# Fitting a minibinder to a sensor histidine kinase

An exposed beta sheet poses an awkward chemical problem. Greasy side chains that favor burial lie beside charged ones that give up water reluctantly, and a binder has to accommodate both. Here the strands and their neighboring loops belong to a sensor histidine kinase from Actinomycetes, and the binder has 94 residues. Every structure and outcome below is computed rather than measured.

Target sequence: MADSGLDVTLTGEVPRDAGPAVQRAAYRTVQEALTNVRKHAPGSTVEVAFRRCGSAVEVTVANTVGLHPALGLPSARHGLIGLRERAEQLGGALSHGPTPDGGYLLHVRLPLHRAVHGP

Starting binder: MHIPLGIIIKGRLTNRILERVAIKQVKKWRKRKGLKPIKLKASAYKPRRRGKGYLIIISIYNEDNEDEPMPYVSIAYKRLKNGDWLILGASIYD

Here is the predicted structure of the unmutated complex.
């Protein structure tokens, strides 16, 4: 991921056995987060991690430039509403907030396969 | 939620110590919300260098139901000049 104006570190990968909608949501989460950081805090350092935890994949995006926590800006929060709705549609969850060192964390958990429960 | 801590750890700092700190903070947070006590386990991510300190993200799980949604924790910490460690604070994300 060569981003002009961003220093992005990526670890892990989305598990290949995750359902297609889950894989798309995981990558879309990162894309939208990086777009917001690029737009609001050019020159920032961003850490992206994918990790399998049990029957779920965890996606973490952290802005590590403490002076400008781009993921916490009001305009970035509008994008987070959409990401949360998509995560919840897949049976997952989205959390976000400032880190203790002045950065910002976005964390999404998605089941490896869509949770489907009938009435 | 931000939690200033200021805990000094003498000697070695391990992920297990940081996981125990995170579990303690989540237990306190659950008690404040009126939630029943449960047995928790933690799984730390690899710590990341953040300027002159470190940030670690820690996933929390209900030992008896790993699919139950649980909060995440991040902890900022740094090494002191005398070789000990200072845990600056934690954040809980629900």
């Amino acid at each position: 991921m060569a981003d002009s104006g961003l220093d992005v570190t990526l670890t892990g990968e989305v598990p290949r056995d995750a359902g297609p909608a889950v894989q798309r949501a995981a990558y879309r989460t990162v894309q939208e987060a990086l777009t917001n950081v690029r737009k609001h805090a050019p020159g920032s350092t961003v850490e992206v991690a994918f990790r399998r935890c049990g029957s779920a994949v965890e996606v973490t995006v952290a802005n590590t430039v403490g002076l400008h926590p781009a993921l916490g800006l009001p305009s970035a929060r509008h994008g987070l509403i959409g990401l949360r709705e998509r995560a919840e549609q897949l049976g997952g969850a989205l959390s976000h907030g400032p880190t203790p060192d002045g950065g910002y964390l976005l964390h999404v958990r998605l089941p490896l396969h869509r949770a489907v429960h009938g009435p | 939620m931000h939690i200033p801590l200021g805990i000094i750890i003498k000697g070695r700092l391990t992920n297990r110590i940081l996981e125990r700190v995170a579990i303690k903070q989540v237990k306190k947070w659950r008690k404040r919300k009126g939630l029943k006590p449960i047995k928790l386990k933690a799984s730390a991510y690899k710590p990341r260098r953040r300027g002159k300190g470190y940030l670690i993200i820690i996933s929390i799980y209900n030992e008896d139901n790993e699919d139950e949604p649980m909060p995440y924790v991040s902890i900022a910490y740094k090494r002191l000049k005398n070789g000990d460690w200072l845990i600056l604070g934690a954040s809980i994300y629900d």

Each mutant is made from the best design so far and compared with it. Mutations are always in the binder.

1. Does the binder bind better with phenylalanine in place of Tyr72, a strand residue resting on the target's His107? Yes, it is predicted to, and the mutation is kept. The new ring touches target Ser95 and Leu105 as well as His107. Shedding the hydroxyl probably lets it settle more comfortably onto this partly nonpolar patch.

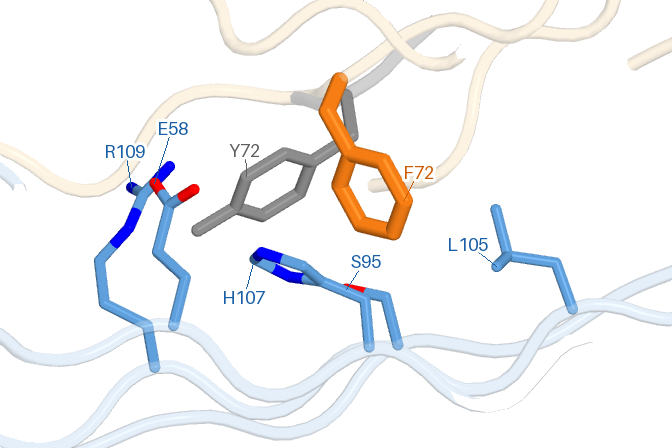
Phenylalanine (orange) in place of Tyr72 (gray), with target Ser95, Leu105 and His107 in blue. Dashes in these pictures mark polar contacts in a single prediction; the text follows the consensus of the predictions, so the two can differ.

2. Suppose glycine goes in place of Phe72, which covers that patch, and valine in place of Ser74, which grazes target Thr99 and Pro100. What happens? Predicted binding weakens sharply, and both are dropped. No reliable bound arrangement emerges. Glycine removes the ring and may loosen the strand, while valine adds bulk, so either could be responsible.

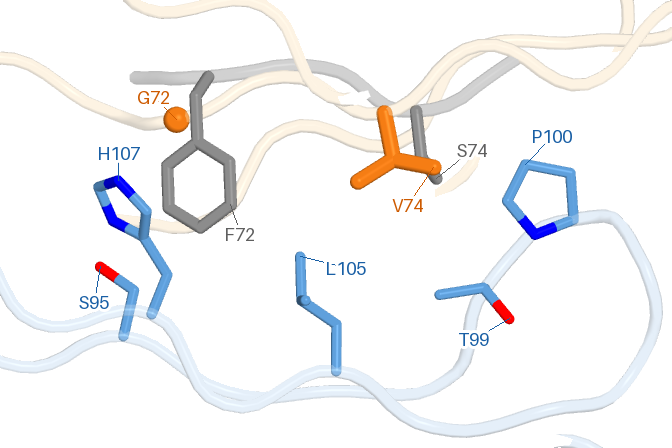
Glycine in place of Phe72 and valine in place of Ser74, near target Thr99, Pro100, Leu105 and His107.

3. The binder's loop residue Tyr45 lies against target Ala49, Arg51 and Thr60 and hydrogen-bonds to Glu58, while its Ile60 skims target Arg109. Does it hurt to put methionine in place of Tyr45 and arginine in place of Ile60? Yes, modelled binding suffers badly, and the pair is discarded. The complex is too uncertain to interpret, though a lost ring or repulsion between arginines could contribute.

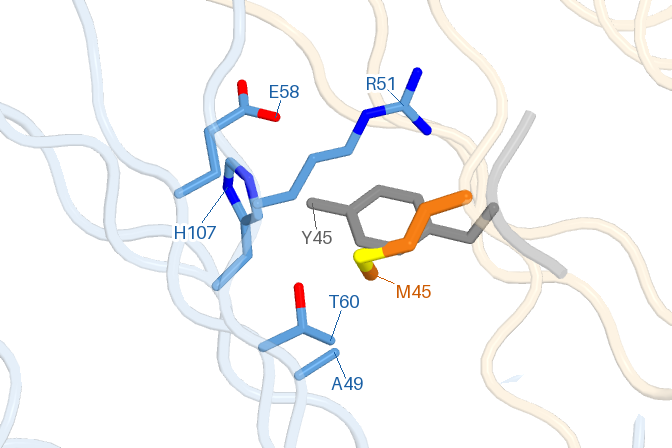
Methionine in place of Tyr45, with target Ala49, Arg51, Glu58 and Thr60.

4. With tyrosine in place of Arg48, a strand residue touching target Glu47, and leucine in place of Phe72, beside target Leu105 and His107, how does the binder compare? It is predicted to bind far worse, so neither stays. There is no trustworthy pose to inspect. Leucine may substitute poorly for a flat ring, or tyrosine may fit badly.

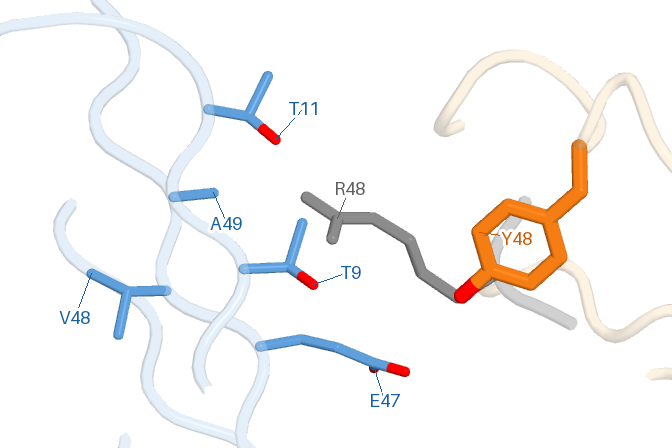
Tyrosine in place of Arg48, laid onto the earlier design's pose near target Glu47 and Ala49.

5. The binder's Arg50 reaches from a strand to target Thr64 and forms a salt bridge with target Asp101. How does methionine in its place affect recognition? Predicted recognition suffers greatly, and arginine stays. Methionine still touches Asp101 but loses Thr64 and cannot pair charges. The missing salt bridge likely outweighs gains elsewhere, including a backbone hydrogen bond from binder Ile60 to target Arg109.

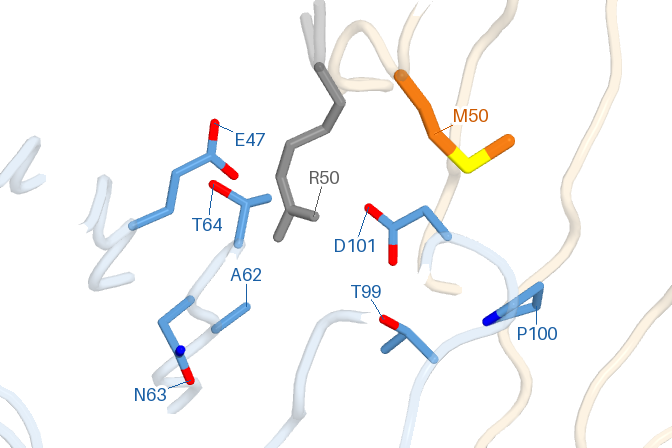
Methionine in place of Arg50, with target Thr64 and Asp101.

6. Is binding better with tryptophan in place of Tyr45, the hydrogen-bond partner of target Glu58, and isoleucine in place of Arg48, beside target Glu47? Yes, the prediction improves, and both carry forward. Tryptophan loses that bond but lies across target Ala49, Arg51, Glu58 and Thr60, while isoleucine still meets Glu47. Binder Ser91 also gains a hydrogen bond to the backbone of target Pro98. The broader ring or isoleucine's liking for strands could explain the improvement.

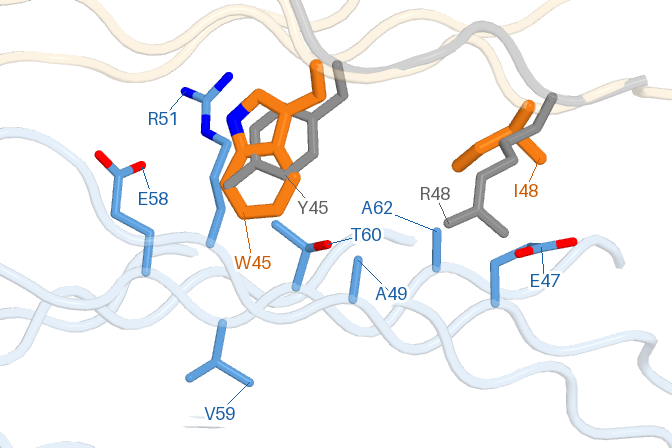
Tryptophan in place of Tyr45 and isoleucine in place of Arg48, with target Glu47, Ala49, Arg51, Glu58 and Thr60.

7. Suppose proline goes in place of Ala44, whose backbone hydrogen-bonds to target Arg51, and valine in place of Ile75, at the fringe of target Pro100. What follows? Little change in binding is predicted, and neither is adopted. Both contacts persist. Proline has no amide hydrogen, so the bond presumably uses its carbonyl oxygen.

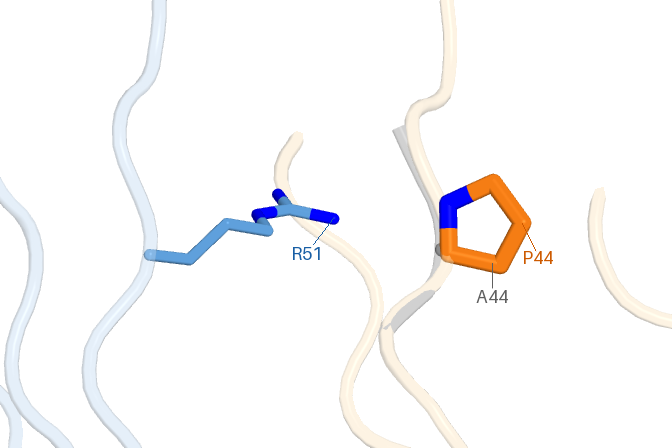
Proline in place of Ala44, beside target Arg51.

8. Is there any harm in isoleucine in place of Leu5, a loop residue without steady target contact, plus leucine in place of Ala90, which brushes target Pro100? No, the pair is computed to be essentially neutral, and it is set aside. Neither side chain engages further, and losing the hydrogen bond from binder Ser91 to target Pro98 appears to cost little.

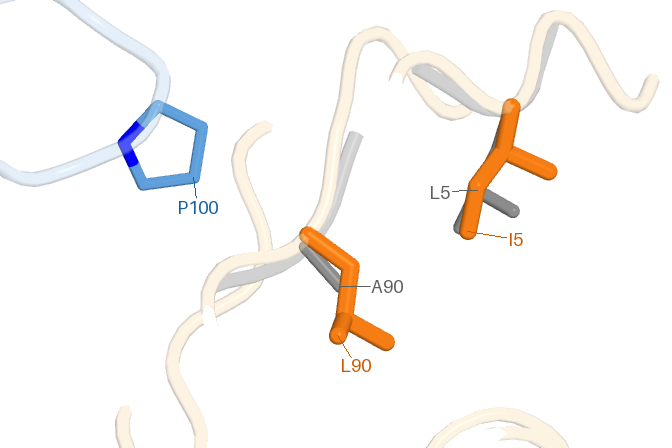
Isoleucine in place of Leu5 and leucine in place of Ala90, with target Pro100.

9. With leucine in place of Ser74, a strand residue lightly touching target Thr99, Pro100 and Leu105, how does the binder compare with the best design so far? Its predicted binding is far worse, so serine remains. No dependable complex forms in the model. A lightly touching residue can still have little room to grow, and leucine may prop the surfaces apart.

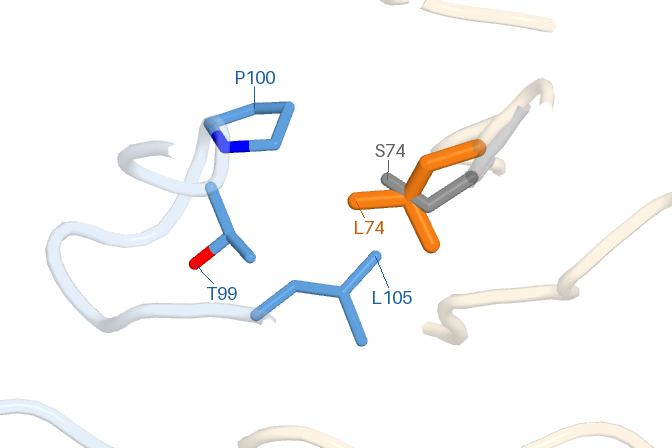
Leucine in place of Ser74, with target Thr99, Pro100 and Leu105.

10. Binder Arg50 pairs with target Asp101 and bonds to the backbone of Asn63. Binder Tyr93 lies along target His96, Gly97, Pro98 and Leu105, bonding to the Pro98 backbone. What does histidine in place of each do to recognition? It suffers in the prediction, and both are rejected. His50 trades the salt bridge for a hydrogen bond and loses Asn63, while His93 retains only Gly97 and Leu105. Either loss could matter.

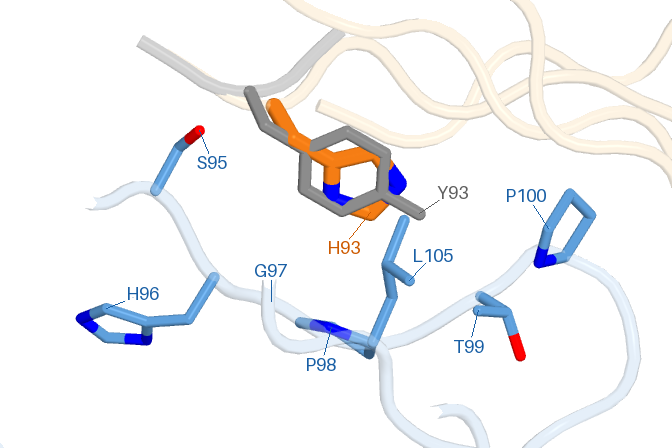
Histidine in place of Tyr93, with target His96, Gly97, Pro98 and Leu105.

11. Does binding improve with phenylalanine in place of Trp45, which spans target Ala49, Arg51, Glu58 and Thr60, and threonine in place of Ser74, near target Pro100? No, it is predicted to be much worse, and neither is kept. Both retain their partners, so the contacts explain little. Crowding at position 74 would fit the leucine result, but the smaller ring may also contribute.

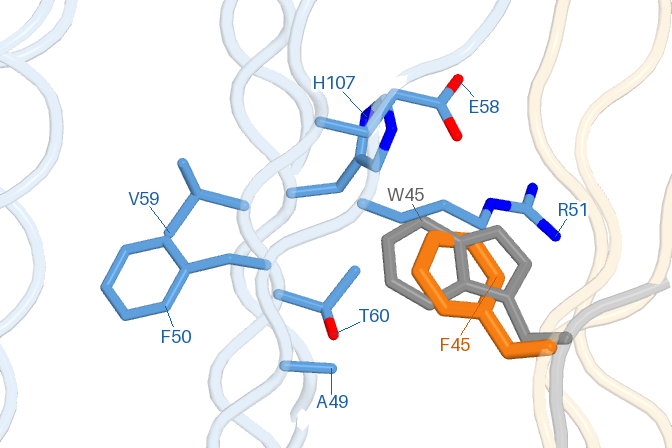
Phenylalanine in place of Trp45, with target Ala49, Arg51, Glu58 and Thr60.

12. Suppose the only mutation is histidine in place of Tyr93, the strand residue bonded to target Pro98. What happens then? Predicted binding hardly changes, and tyrosine stays. Histidine touches target Gly97, Thr99 and Leu105 without that bond, which therefore seems dispensable. This points to the loss of binder Arg50 as the likelier problem in the double histidine mutant.

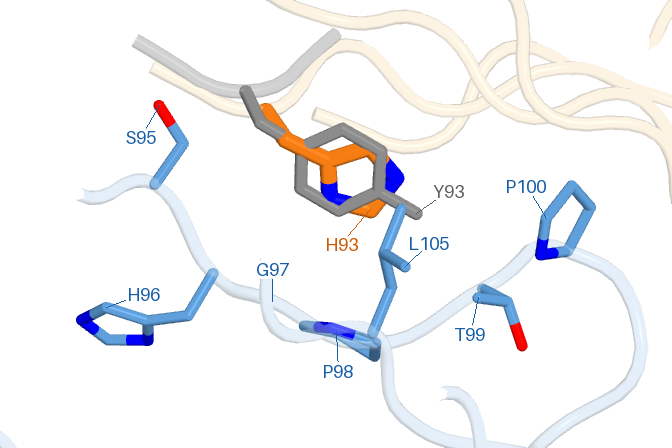
Histidine in place of Tyr93, with target Gly97, Pro98, Thr99 and Leu105.

13. Does it hurt to have leucine in place of Ile48, against target Glu47, and glutamate in place of the terminal Asp94, which just reaches target Ser95? Yes, computed binding suffers, and both are dropped. Leucine keeps its contact and Glu94 gains a backbone hydrogen bond to Ser95, so the contacts do not account for the decline. Leucine may support the strand less well than isoleucine.

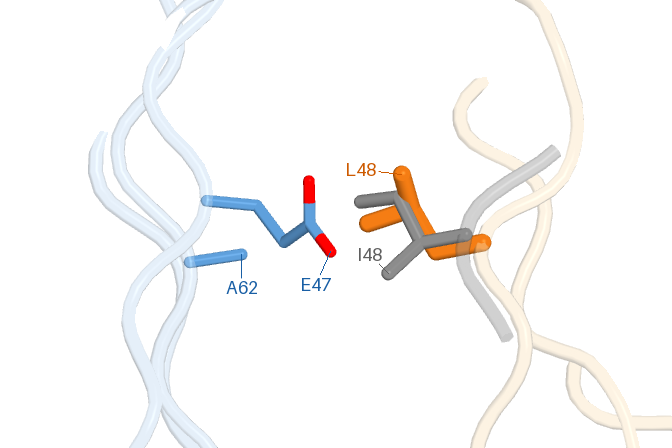
Leucine in place of Ile48, with target Glu47 and Ala62.

14. How does the binder fare with valine in place of Ala90, on a strand at the edge of target Pro100? It is expected to bind comparably, and alanine is retained. Valine makes the same glancing contact, probably burying little extra surface. A hydrogen bond between binder Asp67 and target Ser55 disappears without evident cost.

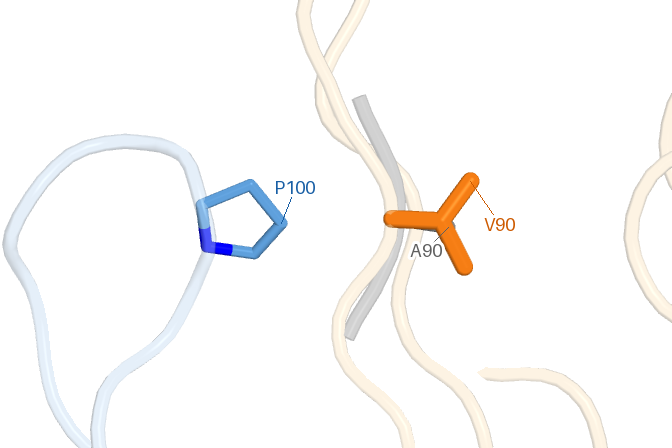
Valine in place of Ala90, beside target Pro100.

15. What is the effect on recognition of proline in place of Ile57, a strand residue pressed against target Thr60 and Leu105? Predicted recognition improves, and proline is kept. It scarcely reaches Leu105, while binder Trp45 gains contact with target Val59. Proline usually disrupts strands, and the contacts do not fully explain this result. Less bulk or a changed backbone may let neighboring residues seat better.

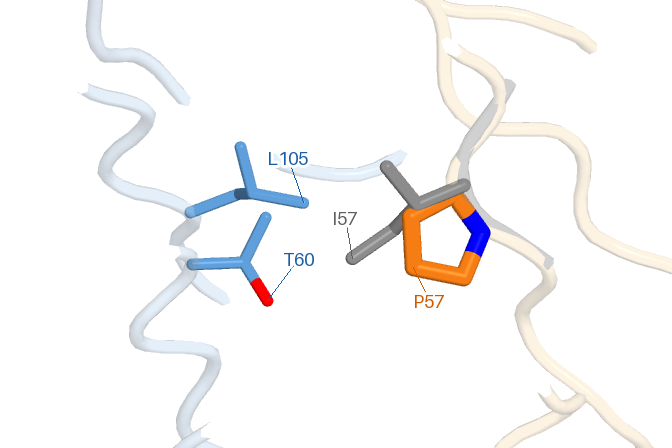
Proline in place of Ile57, with target Thr60 and Leu105.

16. Does the binder do better with leucine in place of both Met70, a loop residue with no lasting target contact, and Ala90, bordering target Pro100? No, predicted binding is about the same, and neither carries forward. Leu70 remains unengaged and Leu90 marginal, suggesting that both lie outside the main interface.

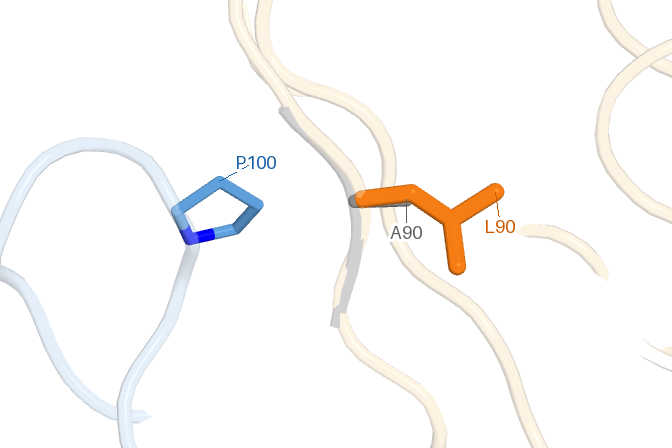
Leucine in place of Ala90, beside target Pro100.

The best design overall is mutant 15, which carries Trp45, Ile48, Pro57 and Phe72. It is predicted to bind far better than the start, with a confidently modelled interface.

Final binder: MHIPLGIIIKGRLTNRILERVAIKQVKKWRKRKGLKPIKLKASAWKPIRRGKGYLIPISIYNEDNEDEPMPFVSIAYKRLKNGDWLILGASIYD

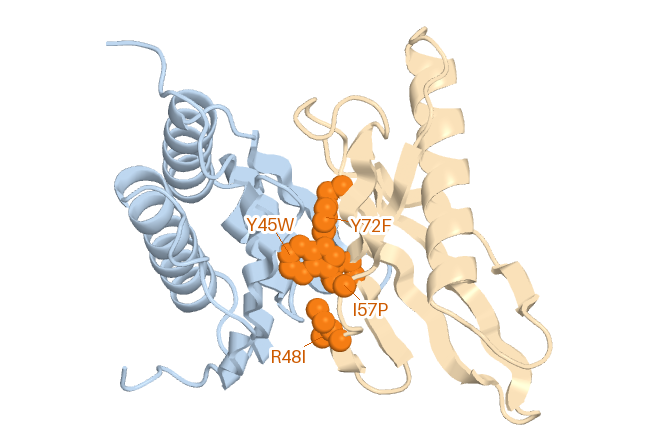
The final complex, with the target pale blue, the binder pale orange and side chains that differ from the start as orange spheres.

What does this target want? The predictions favor aromatic rings on its sheet: phenylalanine at binder position 72, over target Thr60, Leu105 and His107, and tryptophan at 45, across target Ala49, Arg51 and Glu58. Tryptophan's benefit is seen only together with isoleucine at 48. Proline is favored over isoleucine at 57.

On the polar side, the predictions favor arginine at binder position 50, paired with target Asp101. Binder Ser43, Ser59 and Tyr61 supply hydrogen bonds around target Arg51 and Glu58, though no mutant tests them. Binder position 93 accepts tyrosine or histidine, and extra bulk at 90 brings no predicted gain.

The predictions argue most directly against removing the charge of binder Arg50 or enlarging Ser74. Replacing the rings at 45 or 72 with nonaromatic residues also looks risky, although that evidence comes only from paired mutations.